# Fitting an antibody to a Weissella phosphoesterase

How does an antibody grip a surface made mostly of loops? The site on this Weissella phosphoesterase mixes charged and polar side chains, exposed backbone and some hydrophobic groups. Any polar group that a binder covers gives up water and needs a partner in return, while nonpolar groups need a close fit.

Every structure and binding effect described here is computed, and none is measured.

Target sequence: MDYLIISDAHGDRQILVDVVDHYRGKVKAMFYNGDSELSRSDELFNDLMPVIGNMDTDPMFPDDRDYADDNFTLYQTHGHLVHTEVSLNQLREVASAKGVDVVTSGHTHVLGAEEIDGRLFINPGSIALPKGQYAYLGGTYAILTVEPTQFIVQFYTRDMQPVDGLRFTFKR

Starting antibody variable domains: VH: EVQLVESGGGLVQPGGSLRLSCAASEIIFDDDIMRWVRQAPGKGLEWVSDIFVPGYTLYADSVKGRFSISRDNSKNTMYLQMSDLRAEDTAVYYCARVNVEPSEYIDVWGQGTTVTVSS VL: DIQMTQSPASLSASVGDRVTISCQASQDIGGWLNWYQHKPGRAPKLLIFDADKLQTGVPSRFSGSGSGTHFTLTISSLQPEDIATYYCLQDVGSSTTFGGGTKVEIK

Predicted starting complex, target first:
């Protein structure tokens, strides 16, 4: 089962429209990890499941989200409230207390997927303002594939093409 | 303490070529973005080029197609190959290390090497 | 490319004065703006990163603020050693752009 993870559009509404239109009906859920700088009432958020980022001004965005379905459990946050710009330590503590399979964040604009304490941590990077070693890609998002025995994370560019060498498999 | 030392600057005629080197005192090229920044006489700082750990490169529009950034991790050295040099390329050239995690900024600068493009 | 417009281009102030320098981005860059101090004959020096975070070893009279497209660097009480040119820098996405610089002098 596939899930969209996307973050940090910083006012680039059109890329969010394009991604949502492409994936509608193809993924079970679409996680938006904050800093859209849009209104919570925007129709995009009928498809995207948002959390508040540090640049968002609409207080109606939730601080975080607990998600569960028949396939897995997930904790969603932007990261600024748990200071991911400093380290993952606070986010690891929250995730441990919740007992979730997957943790998603944004905020740093640096893409990554790694297993910590038996949990998968995913940052899709920024779709608009990427930072770090993969900033040359010009913006990214991730597709999480959840299977009974494994998680697969594939990063994509703004043109919705998979990035060679950014496909990661984690045993459950 | 990481130190960066540029070399290879000098006087060159218009249309000529020059290769700058940036040697690091410690092994850093496996983990960091490396950058060239220049300052023309009487002008501000100008970004020239970046090289990323996977090996991808970015260039300012003013130098695209004429300059090439590269690195040799076994020598802990970064290079800037400059071709088709013009008078406006006259500048002090700085190499720099870009810290990425947890925050992104230039944390180490070299002392600079001077390139003069003149007849 | 993202254009960075820095103002003023130069200023002259007395020791002890409050100095404010602004930087405007041509598009939203979030909080990803850094400030550098550059004295002639020396390498540039990081002052502020991520808009408002003070680098270790930088005097507390320096502060930064702003987000989105408008950013400021403030020197709360100008000192003689603060004579320099100050640059903002953004390096998000596939571009990296300095502002034009602000030359600060003592009256």
């Amino acid at each position: 089962m596939d899930y969209l993870i996307i973050s940090d559009a910083h006012g680039d509404r059109q890329i969010l429209v394009d991604v949502v239109d492409h994936y509608r009906g193809k993924v079970k859920a679409m996680f938006y990890n904050g800093d859209s700088e849009l209104s919570r009432s925007d129709e995009l958020f009928n498809d995207l499941m948002p959390v508040i980022g540090n640049m968002d001004t609409d207080p109606m965005f939730p601080d975080d989200r607990d998600y569960a379905d028949d396939n897995f459990t997930l904790y969603q946050t932007h990261g600024h409230l748990v200071h991911t710009e400093v380290s993952l330590n606070q986010l690891r503590e929250v995730a441990s207390a919740k007992g979730v399979d997957v943790v998603t964040s944004g905020h740093t604009h640096v893409l990554g997927a790694e297993e910590i304490d038996g949990r998968l941590f995913i940052n899709p990077g920024s779709i608009a303002l990427p930072k770090g070693q993969y900033a040359y890609l010009g913006g990214t998002y991730a597709i999480l594939t959840v299977e009974p025995t494994q998680f697969i994370v594939q990063f994509y560019t703004r043109d919705m093409q998979p990035v060679d060498g950014l496909r990661f498999t984690f045993k459950r | 303490e990481v130190q960066l030392v540029e070399s290879g600057g000098g006087l060159v005629q218009p249309g000529g070529s020059l290769r700058l080197s940036c040697a690091a005192s410690e092994i850093i090229f496996d983990d960091d973005i490396m950058r060239w920044v220049r300052q023309a006489p009487g002008k501000g700082l100008e970004w020239v080029s970046d090289i990323f750990v996977p090996g991808y490169t970015l260039y300012a529009d003013s130098v695209k197609g004429r300059f090439s950034i590269s690195r040799d991790n076994s020598k802990n050295t970064m290079y800037l190959q400059m071709s088709d040099l013009r008078a406006e390329d006259t500048a002090v050239y700085y190499c720099a290390r870009v810290n990425v995690e947890p925050s992104e900024y230039i944390d180490v600068w070299g002392q600079g090497t001077t390139v003069t493009v003149s007849s | 490319d993202i254009q960075m417009t820095q103002s003023p281009a130069s200023l002259s102030a007395s020791v002890g004065d409050r100095v404010t320098i602004s930087c405007q981005a041509s598009q939203d860059i979030g909080g990803w703006l850094n400030w550098y101090q550059h004295k002639p004959g020396r390498a540039p020096k990081l002052l502020i990163f991520d808009a408002d975070k003070l680098q270790t070893g930088v005097p507390s009279r320096f502060s930064g603020s702003g987000s989105g497209t408008h950013f400021t660097l403030t020197i709360s009480s100008l000192q003689p050693e603060d004579i320099a040119t100050y640059y903002c820098l953004q390096d998000v996405g596939s571009s990296t752009t300095f502002g034009g610089g602000t030359k600060v002098e003592i009256k």

Residues are numbered sequentially along each chain, without an antibody numbering scheme. Each mutant is made from the best design so far, called the parent, and compared with it. The first parent is the starting antibody, which the model cannot place on the target with confidence.

## Heavy-chain Y56L

What happens when leucine replaces this tyrosine in CDR-H2?

Prediction: The mutant is less likely to bind, by the model. The change trades an aromatic ring and its hydroxyl for a smaller, branched hydrocarbon. Neither design has a reliable pose, so contacts cannot explain the result. The tyrosine stays.

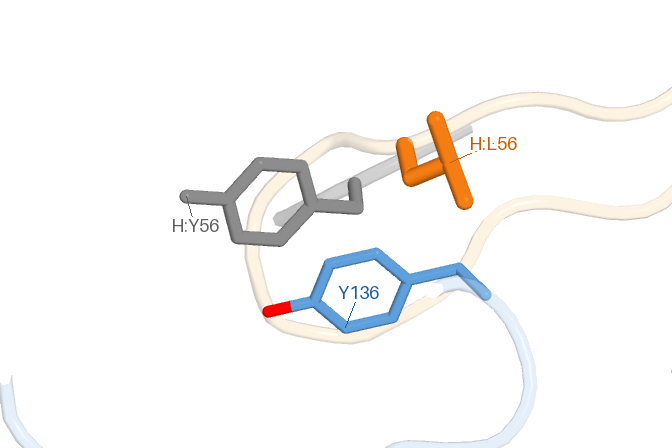
Heavy-chain Y56L is shown with target Y136, with the old side chain in gray, the new one in orange and target residues in blue. In every panel, a dashed line is a polar contact in that particular model; the description keeps to bonds found in a majority of the models.

## Heavy-chain E104L and light-chain V92T

How does the antibody fare with an acid removed from CDR-H3 and a hydroxyl added to CDR-L3?

Prediction: The model rates binding as less likely. One position becomes hydrophobic while the other turns polar at about the same size. The antibody still finds no clear placement, and the two effects cannot be separated. Both changes are dropped.

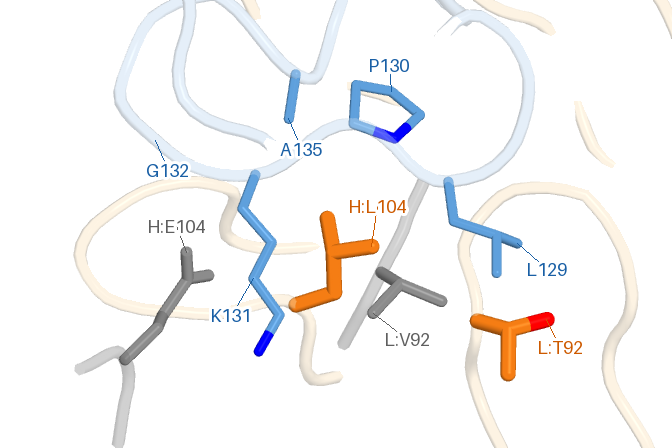
Heavy-chain E104L and light-chain V92T appear with target L129, P130, K131, G132 and A135.

## Heavy-chain V53H and P102Y

What follows from putting histidine in CDR-H2 and tyrosine in CDR-H3?

Prediction: Modelled binding becomes less likely. Both side chains grow, and losing proline frees the CDR-H3 backbone. With no trustworthy pose to inspect, the cause remains open, and the starting antibody remains the parent.

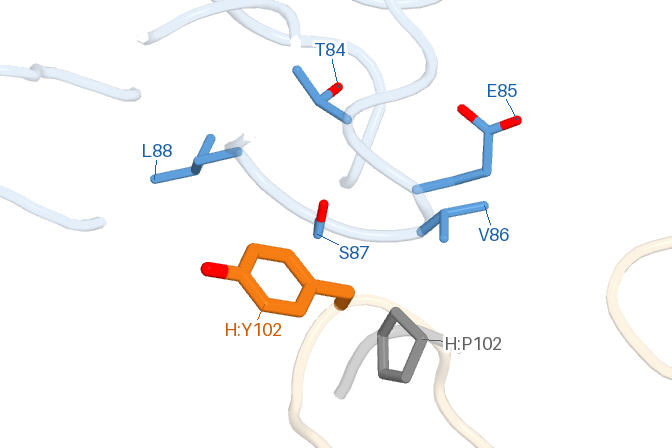
Heavy-chain P102Y is drawn with the target stretch from T84 to L88.

## Heavy-chain F52P and light-chain I29L

Suppose proline replaces a phenylalanine in CDR-H2, and leucine an isoleucine in CDR-L1. What then?

Prediction: This pair is less likely to bind, according to the model. The heavy-chain change removes an aromatic ring and restricts the backbone, while the light-chain change only moves a branch point. The pose is still uncertain, and neither change can be singled out. Neither is kept.

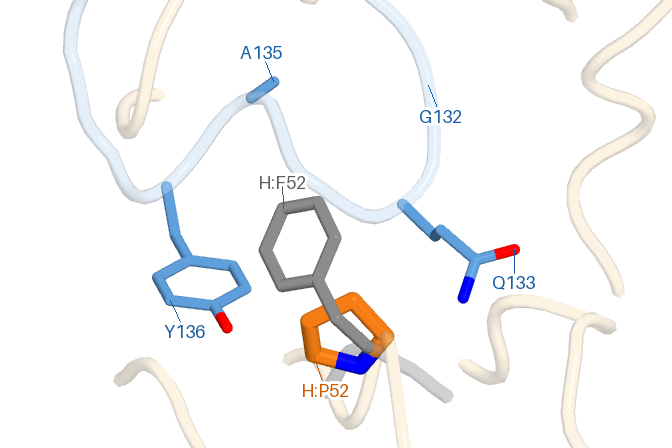
Heavy-chain F52P is shown beside target G132, Q133, A135 and Y136.

## Heavy-chain V53P

What does proline do one position further along CDR-H2?

Prediction: The mutant is far more likely to bind, by the model, and becomes the parent. A confident pose emerges, with heavy-chain P53 resting against target Q133. Its neighbor, heavy-chain F52, lies against target Q133 and Y136.

Proline's ring limits backbone rotation, and heavy-chain position 54 is already proline. The consecutive rings may hold the loop in a shape that suits this surface, which could matter more than the contact P53 itself makes.

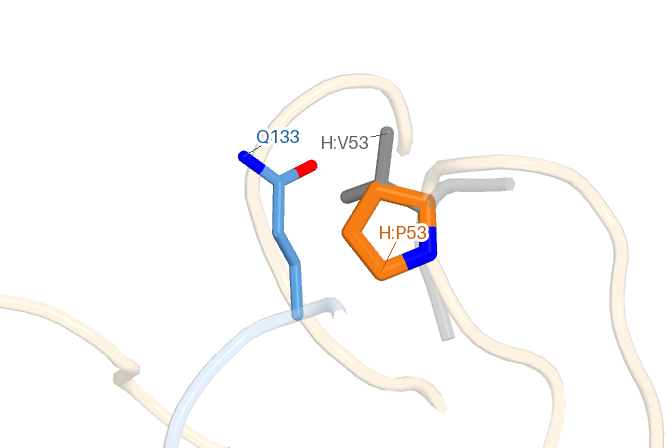
Heavy-chain V53P is shown with target Q133.

## Heavy-chain F52Y

What difference does a hydroxyl on this CDR-H2 ring make?

Prediction: Binding is less likely in the model, so phenylalanine stays. Tyrosine touches the same target residues, Q133 and Y136, and light-chain S67 even gains a contact with target M55. These contacts do not explain the decline. Possibly the hydroxyl loses some water without finding a hydrogen-bond partner.

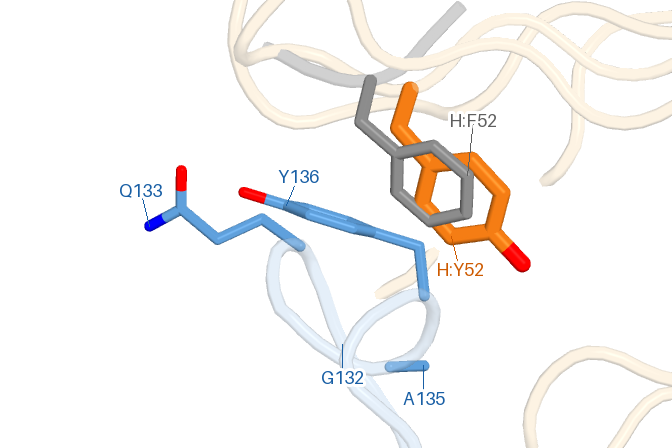
Heavy-chain F52Y appears among target G132, Q133, A135 and Y136.

## Heavy-chain V100I and E104D

How does CDR-H3 respond to a larger hydrophobic residue and a shorter acid?

Prediction: By the model, this mutant is more likely to bind, and both changes carry forward. Heavy-chain V100 touches target G132, whereas isoleucine reaches Q133 as well. Heavy-chain D104 does what glutamate did, lying against target K131 and hydrogen-bonding to the backbone of G132. Between them, heavy-chain S103 gains a hydrogen bond to target K131.

Glycine has no side chain to shield its backbone, so a binder can approach G132 closely. The pair plausibly tightens that fit, though neither change can take the credit alone.

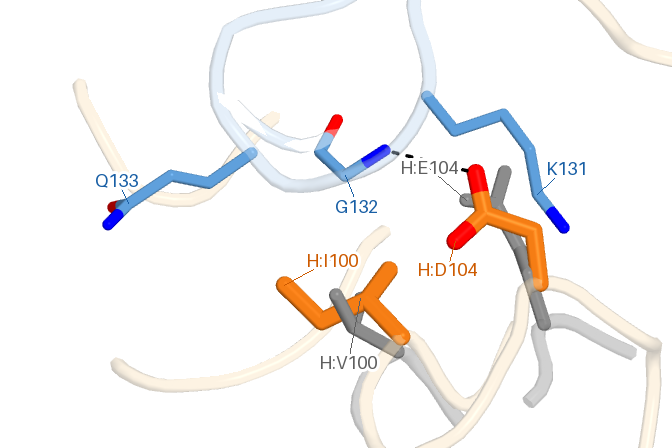
Heavy-chain V100I and E104D are drawn with target K131, G132 and Q133.

## Heavy-chain P53R

What if a long, positively charged arginine takes this CDR-H2 position?

Prediction: The mutant is far less likely to bind, as the model sees it. Proline leans on target Q133, but arginine holds no lasting contact, and the pose shifts. Heavy-chain P54 leaves target Y134 and Y136, and light-chain D28 leaves target H10. Losses this widespread support the idea that proline positions the loop. It is retained.

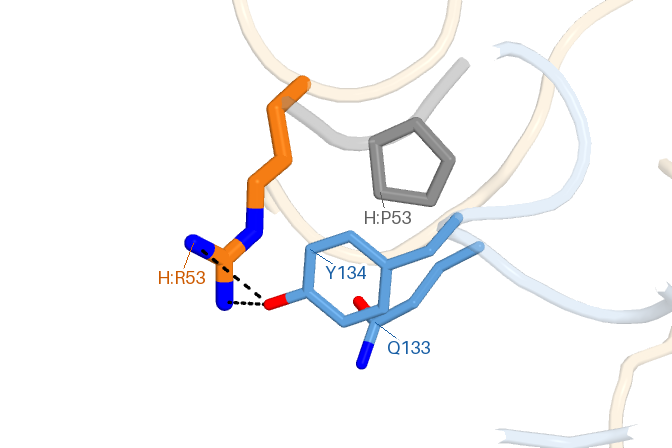
Heavy-chain P53R is shown with target Q133 and Y134.

## Heavy-chain S103N and light-chain D28E

What comes of lengthening a polar side chain in CDR-H3 and an acid in CDR-L1?

Prediction: The modelled likelihood of binding falls sharply. Heavy-chain N103 loses serine's hydrogen bond to target K131 and gains no stable substitute. Light-chain D28 touches target H10 and sits near the negative charge of E37. Glutamate keeps the H10 contact but now presses against E37 too. The lost bond, the crowding of like charges or both could be responsible. The parent stands.

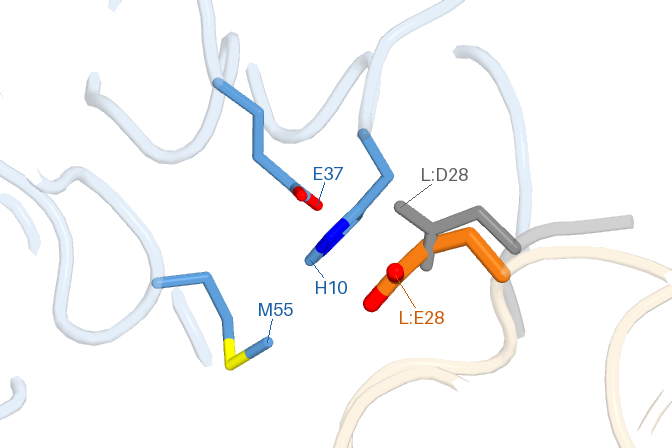
Light-chain D28E appears with target H10, E37 and M55.

## Light-chain W32Y

How does tyrosine compare with tryptophan in CDR-L1?

Prediction: The mutant is about as likely to bind as the parent, by the model. Both rings lie against target H109 and K131. Tryptophan hydrogen-bonds to H109, while tyrosine bonds to the backbone of target H107. An aromatic face with a polar group seems to serve in either form. With no clear gain, tryptophan stays.

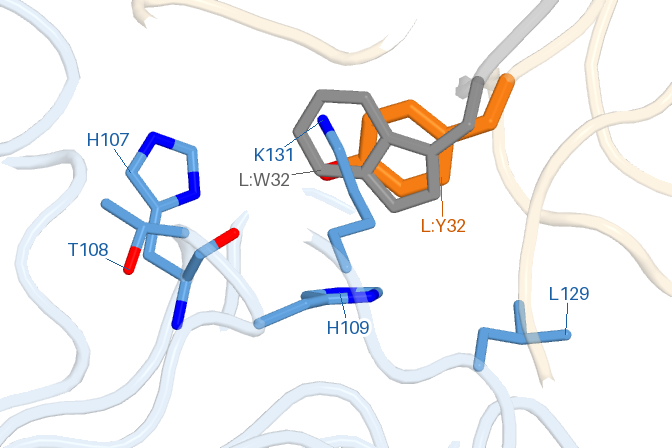
Light-chain W32Y is drawn with target H107, T108, H109, L129 and K131.

## Heavy-chain I33S

What is the effect of a small, polar serine at this CDR-H1 position?

Prediction: The model finds binding far less likely, and the change is discarded. Isoleucine only grazes target G132, yet with serine the antibody has no dependable pose. So light a contact does not account for the loss. The isoleucine may instead support the neighboring binding loops from within the antibody.

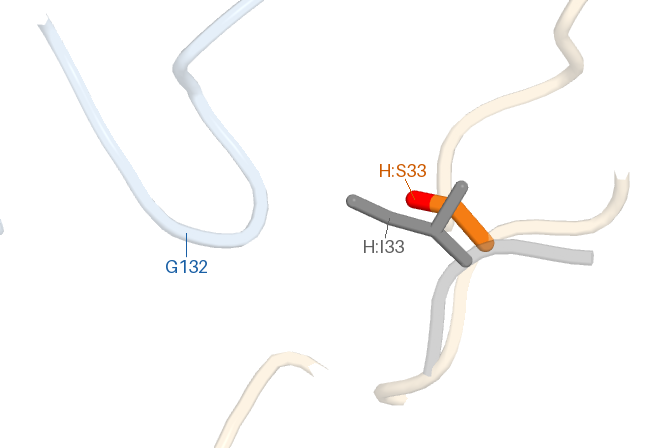
Heavy-chain I33S is shown with target G132.

## Heavy-chain F52G and light-chain G31D

What happens when CDR-H2 gains a glycine and CDR-L1 gives one up for aspartate?

Prediction: This mutant is much less likely to bind, by the model, which can no longer place it confidently. Glycine removes the heavy-chain ring that covers target Q133 and Y136. Aspartate adds bulk and charge where light-chain G31 just brushes target M55. Either could disrupt the interface, and both are dropped.

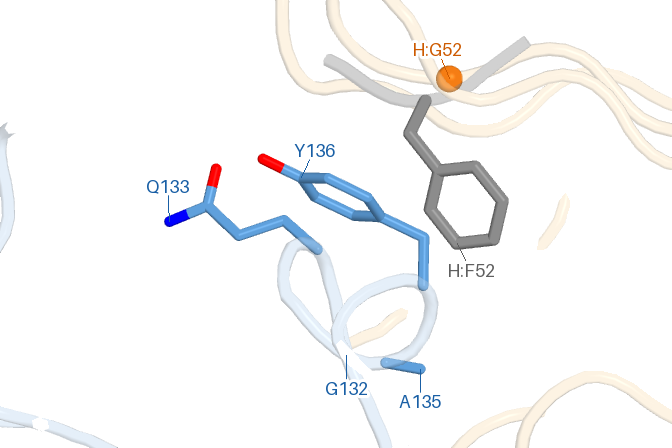
Heavy-chain F52G appears beside target G132, Q133, A135 and Y136.

## Light-chain G30A

What does one added methyl group do in CDR-L1?

Prediction: It makes binding more likely in the model, and this mutant becomes the parent. Glycine only skims target H10, M55 and L129, whereas alanine settles against H10. The methyl probably fills a small gap beside the histidine ring, and it may also make the loop less flexible.

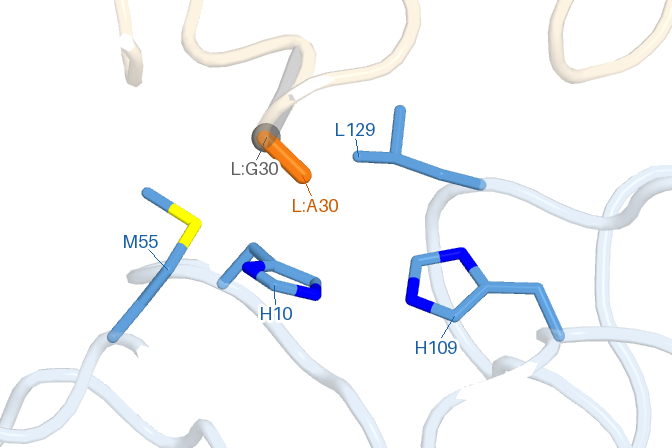
Light-chain G30A is drawn with target H10, M55, H109 and L129.

## Heavy-chain S103R

How does arginine fare in place of this CDR-H3 serine?

Prediction: The mutant is computed to be less likely to bind, so serine remains. Its hydrogen bond to target K131 disappears, and arginine finds no steady partner. Arginine is a poor match for a positively charged lysine. Neutral asparagine also fails to hold this contact, however, so serine's small size may matter too.

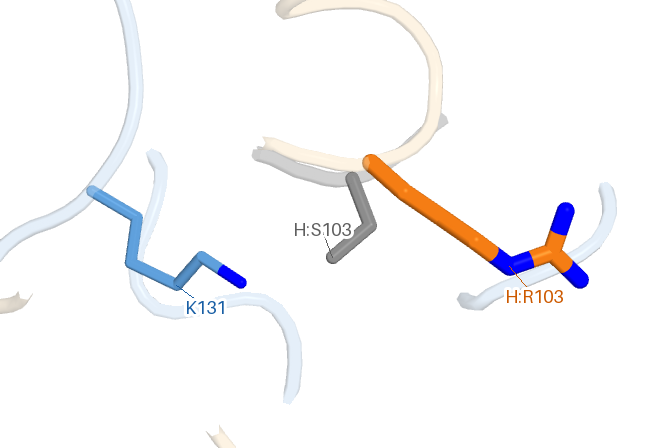
Heavy-chain S103R is shown with target K131.

## Heavy-chain E101D

What follows from shortening this acid in CDR-H3?

Prediction: The modelled likelihood of binding is essentially unchanged. Neither glutamate nor aspartate keeps a contact with the target, and the charge is the same, so the interface probably has little reason to prefer one. The parent keeps glutamate.

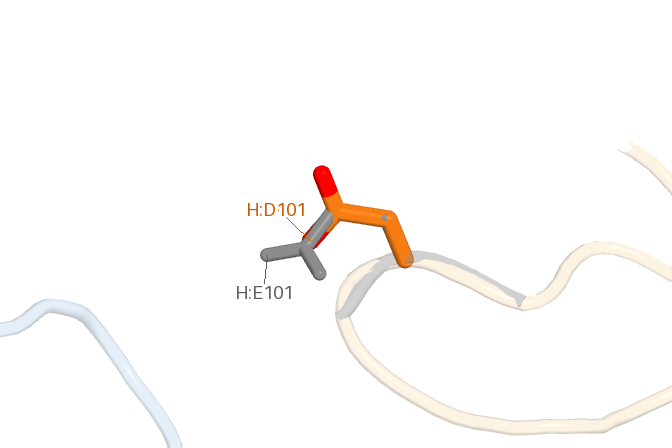
Heavy-chain E101D is shown, with no target residue close enough to draw.

## Heavy-chain D104E and light-chain D28Q

What if glutamate returns to CDR-H3 while a neutral glutamine replaces an acid in CDR-L1?

Prediction: The model rates mutant and parent about equally likely to bind. Light-chain Q28 replaces the like-charge pairing at target E37 with a hydrogen bond, and it touches target H10. Heavy-chain E104 keeps aspartate's contacts with target K131 and G132. However, heavy-chain S103 and light-chain V92 both lose their hold on K131.

A gain near E37 may offset a loss around K131, although the pair cannot establish that. Neither change carries forward.

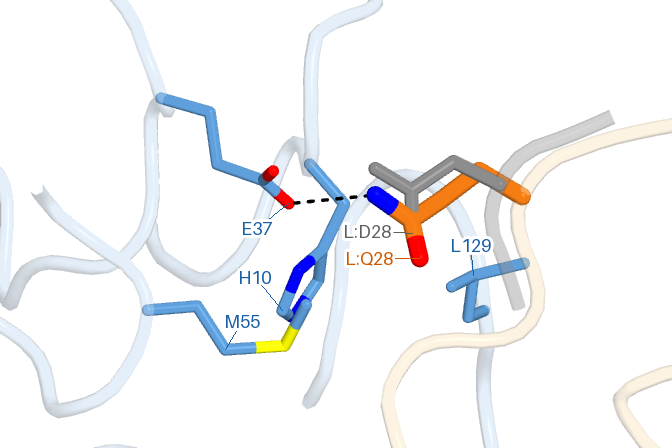
Light-chain D28Q appears with target H10, E37, M55 and L129.

## Light-chain G93D

How does the antibody respond to aspartate in place of this CDR-L3 glycine?

Prediction: By the model, binding is far less likely. The parent's glycine forms a backbone-to-backbone hydrogen bond with target P130, while the mutant has no convincing pose. Aspartate has the same backbone groups, but its side chain may block the close approach or disfavor a bend that glycine allows. Glycine stays.

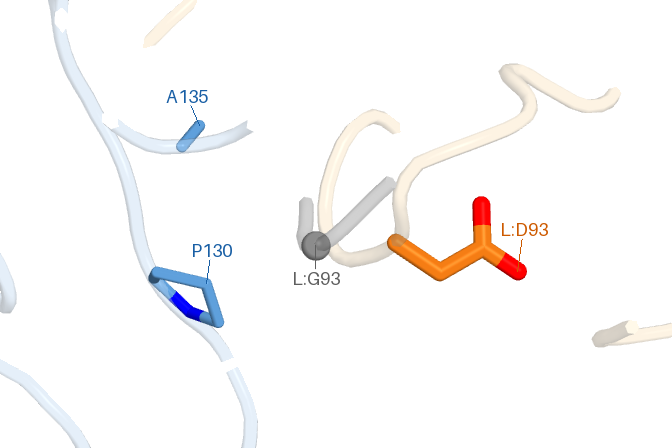
Light-chain G93D, laid onto the parent's pose, is shown with target P130 and A135.

## What this target asks of a binder

The best design overall carries heavy-chain V53P, V100I and E104D together with light-chain G30A. It has a confident modelled interface and is predicted to be far more likely to bind than the starting antibody.

Final sequences: VH: EVQLVESGGGLVQPGGSLRLSCAASEIIFDDDIMRWVRQAPGKGLEWVSDIFPPGYTLYADSVKGRFSISRDNSKNTMYLQMSDLRAEDTAVYYCARVNIEPSDYIDVWGQGTTVTVSS VL: DIQMTQSPASLSASVGDRVTISCQASQDIAGWLNWYQHKPGRAPKLLIFDADKLQTGVPSRFSGSGSGTHFTLTISSLQPEDIATYYCLQDVGSSTTFGGGTKVEIK

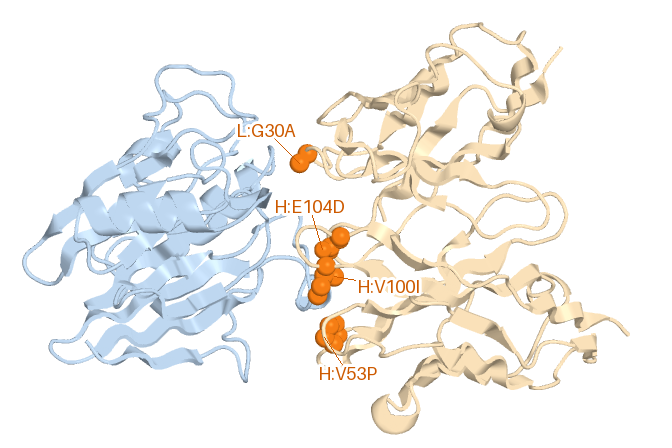
The whole final complex shows the target in pale blue, the antibody in pale orange and the side chains that differ from the start as orange spheres.

The predictions favor a close fit along the target stretch from L129 to Y136. Over target Q133, Y134 and Y136, they favor rings and hydrophobic side chains. Heavy-chain F52 and P53 are the best supported choices, joined by P54, Y56 and L58. Heavy-chain I100 covers target G132 and Q133, and I33 is worth keeping despite its slight contact.

Around target K131, the favored design combines charge, hydrogen bonding and packing. Light-chain D50 forms a salt bridge to the lysine, heavy-chain S103 offers a small hydroxyl, and light-chain V92 lies against it. So does heavy-chain D104, which also bonds to the target G132 backbone. Light-chain position 32 accepts tryptophan or tyrosine against target H109 and K131. Small residues suit the close approaches: light-chain A30 at target H10 and light-chain G93 at target P130.

The predictions argue against a ring hydroxyl at heavy-chain 52, arginine at heavy-chain 53 or 103, serine at heavy-chain 33 and aspartate at light-chain 93. A longer acid at light-chain 28, facing target E37, is also suspect, though that evidence comes only from a paired change.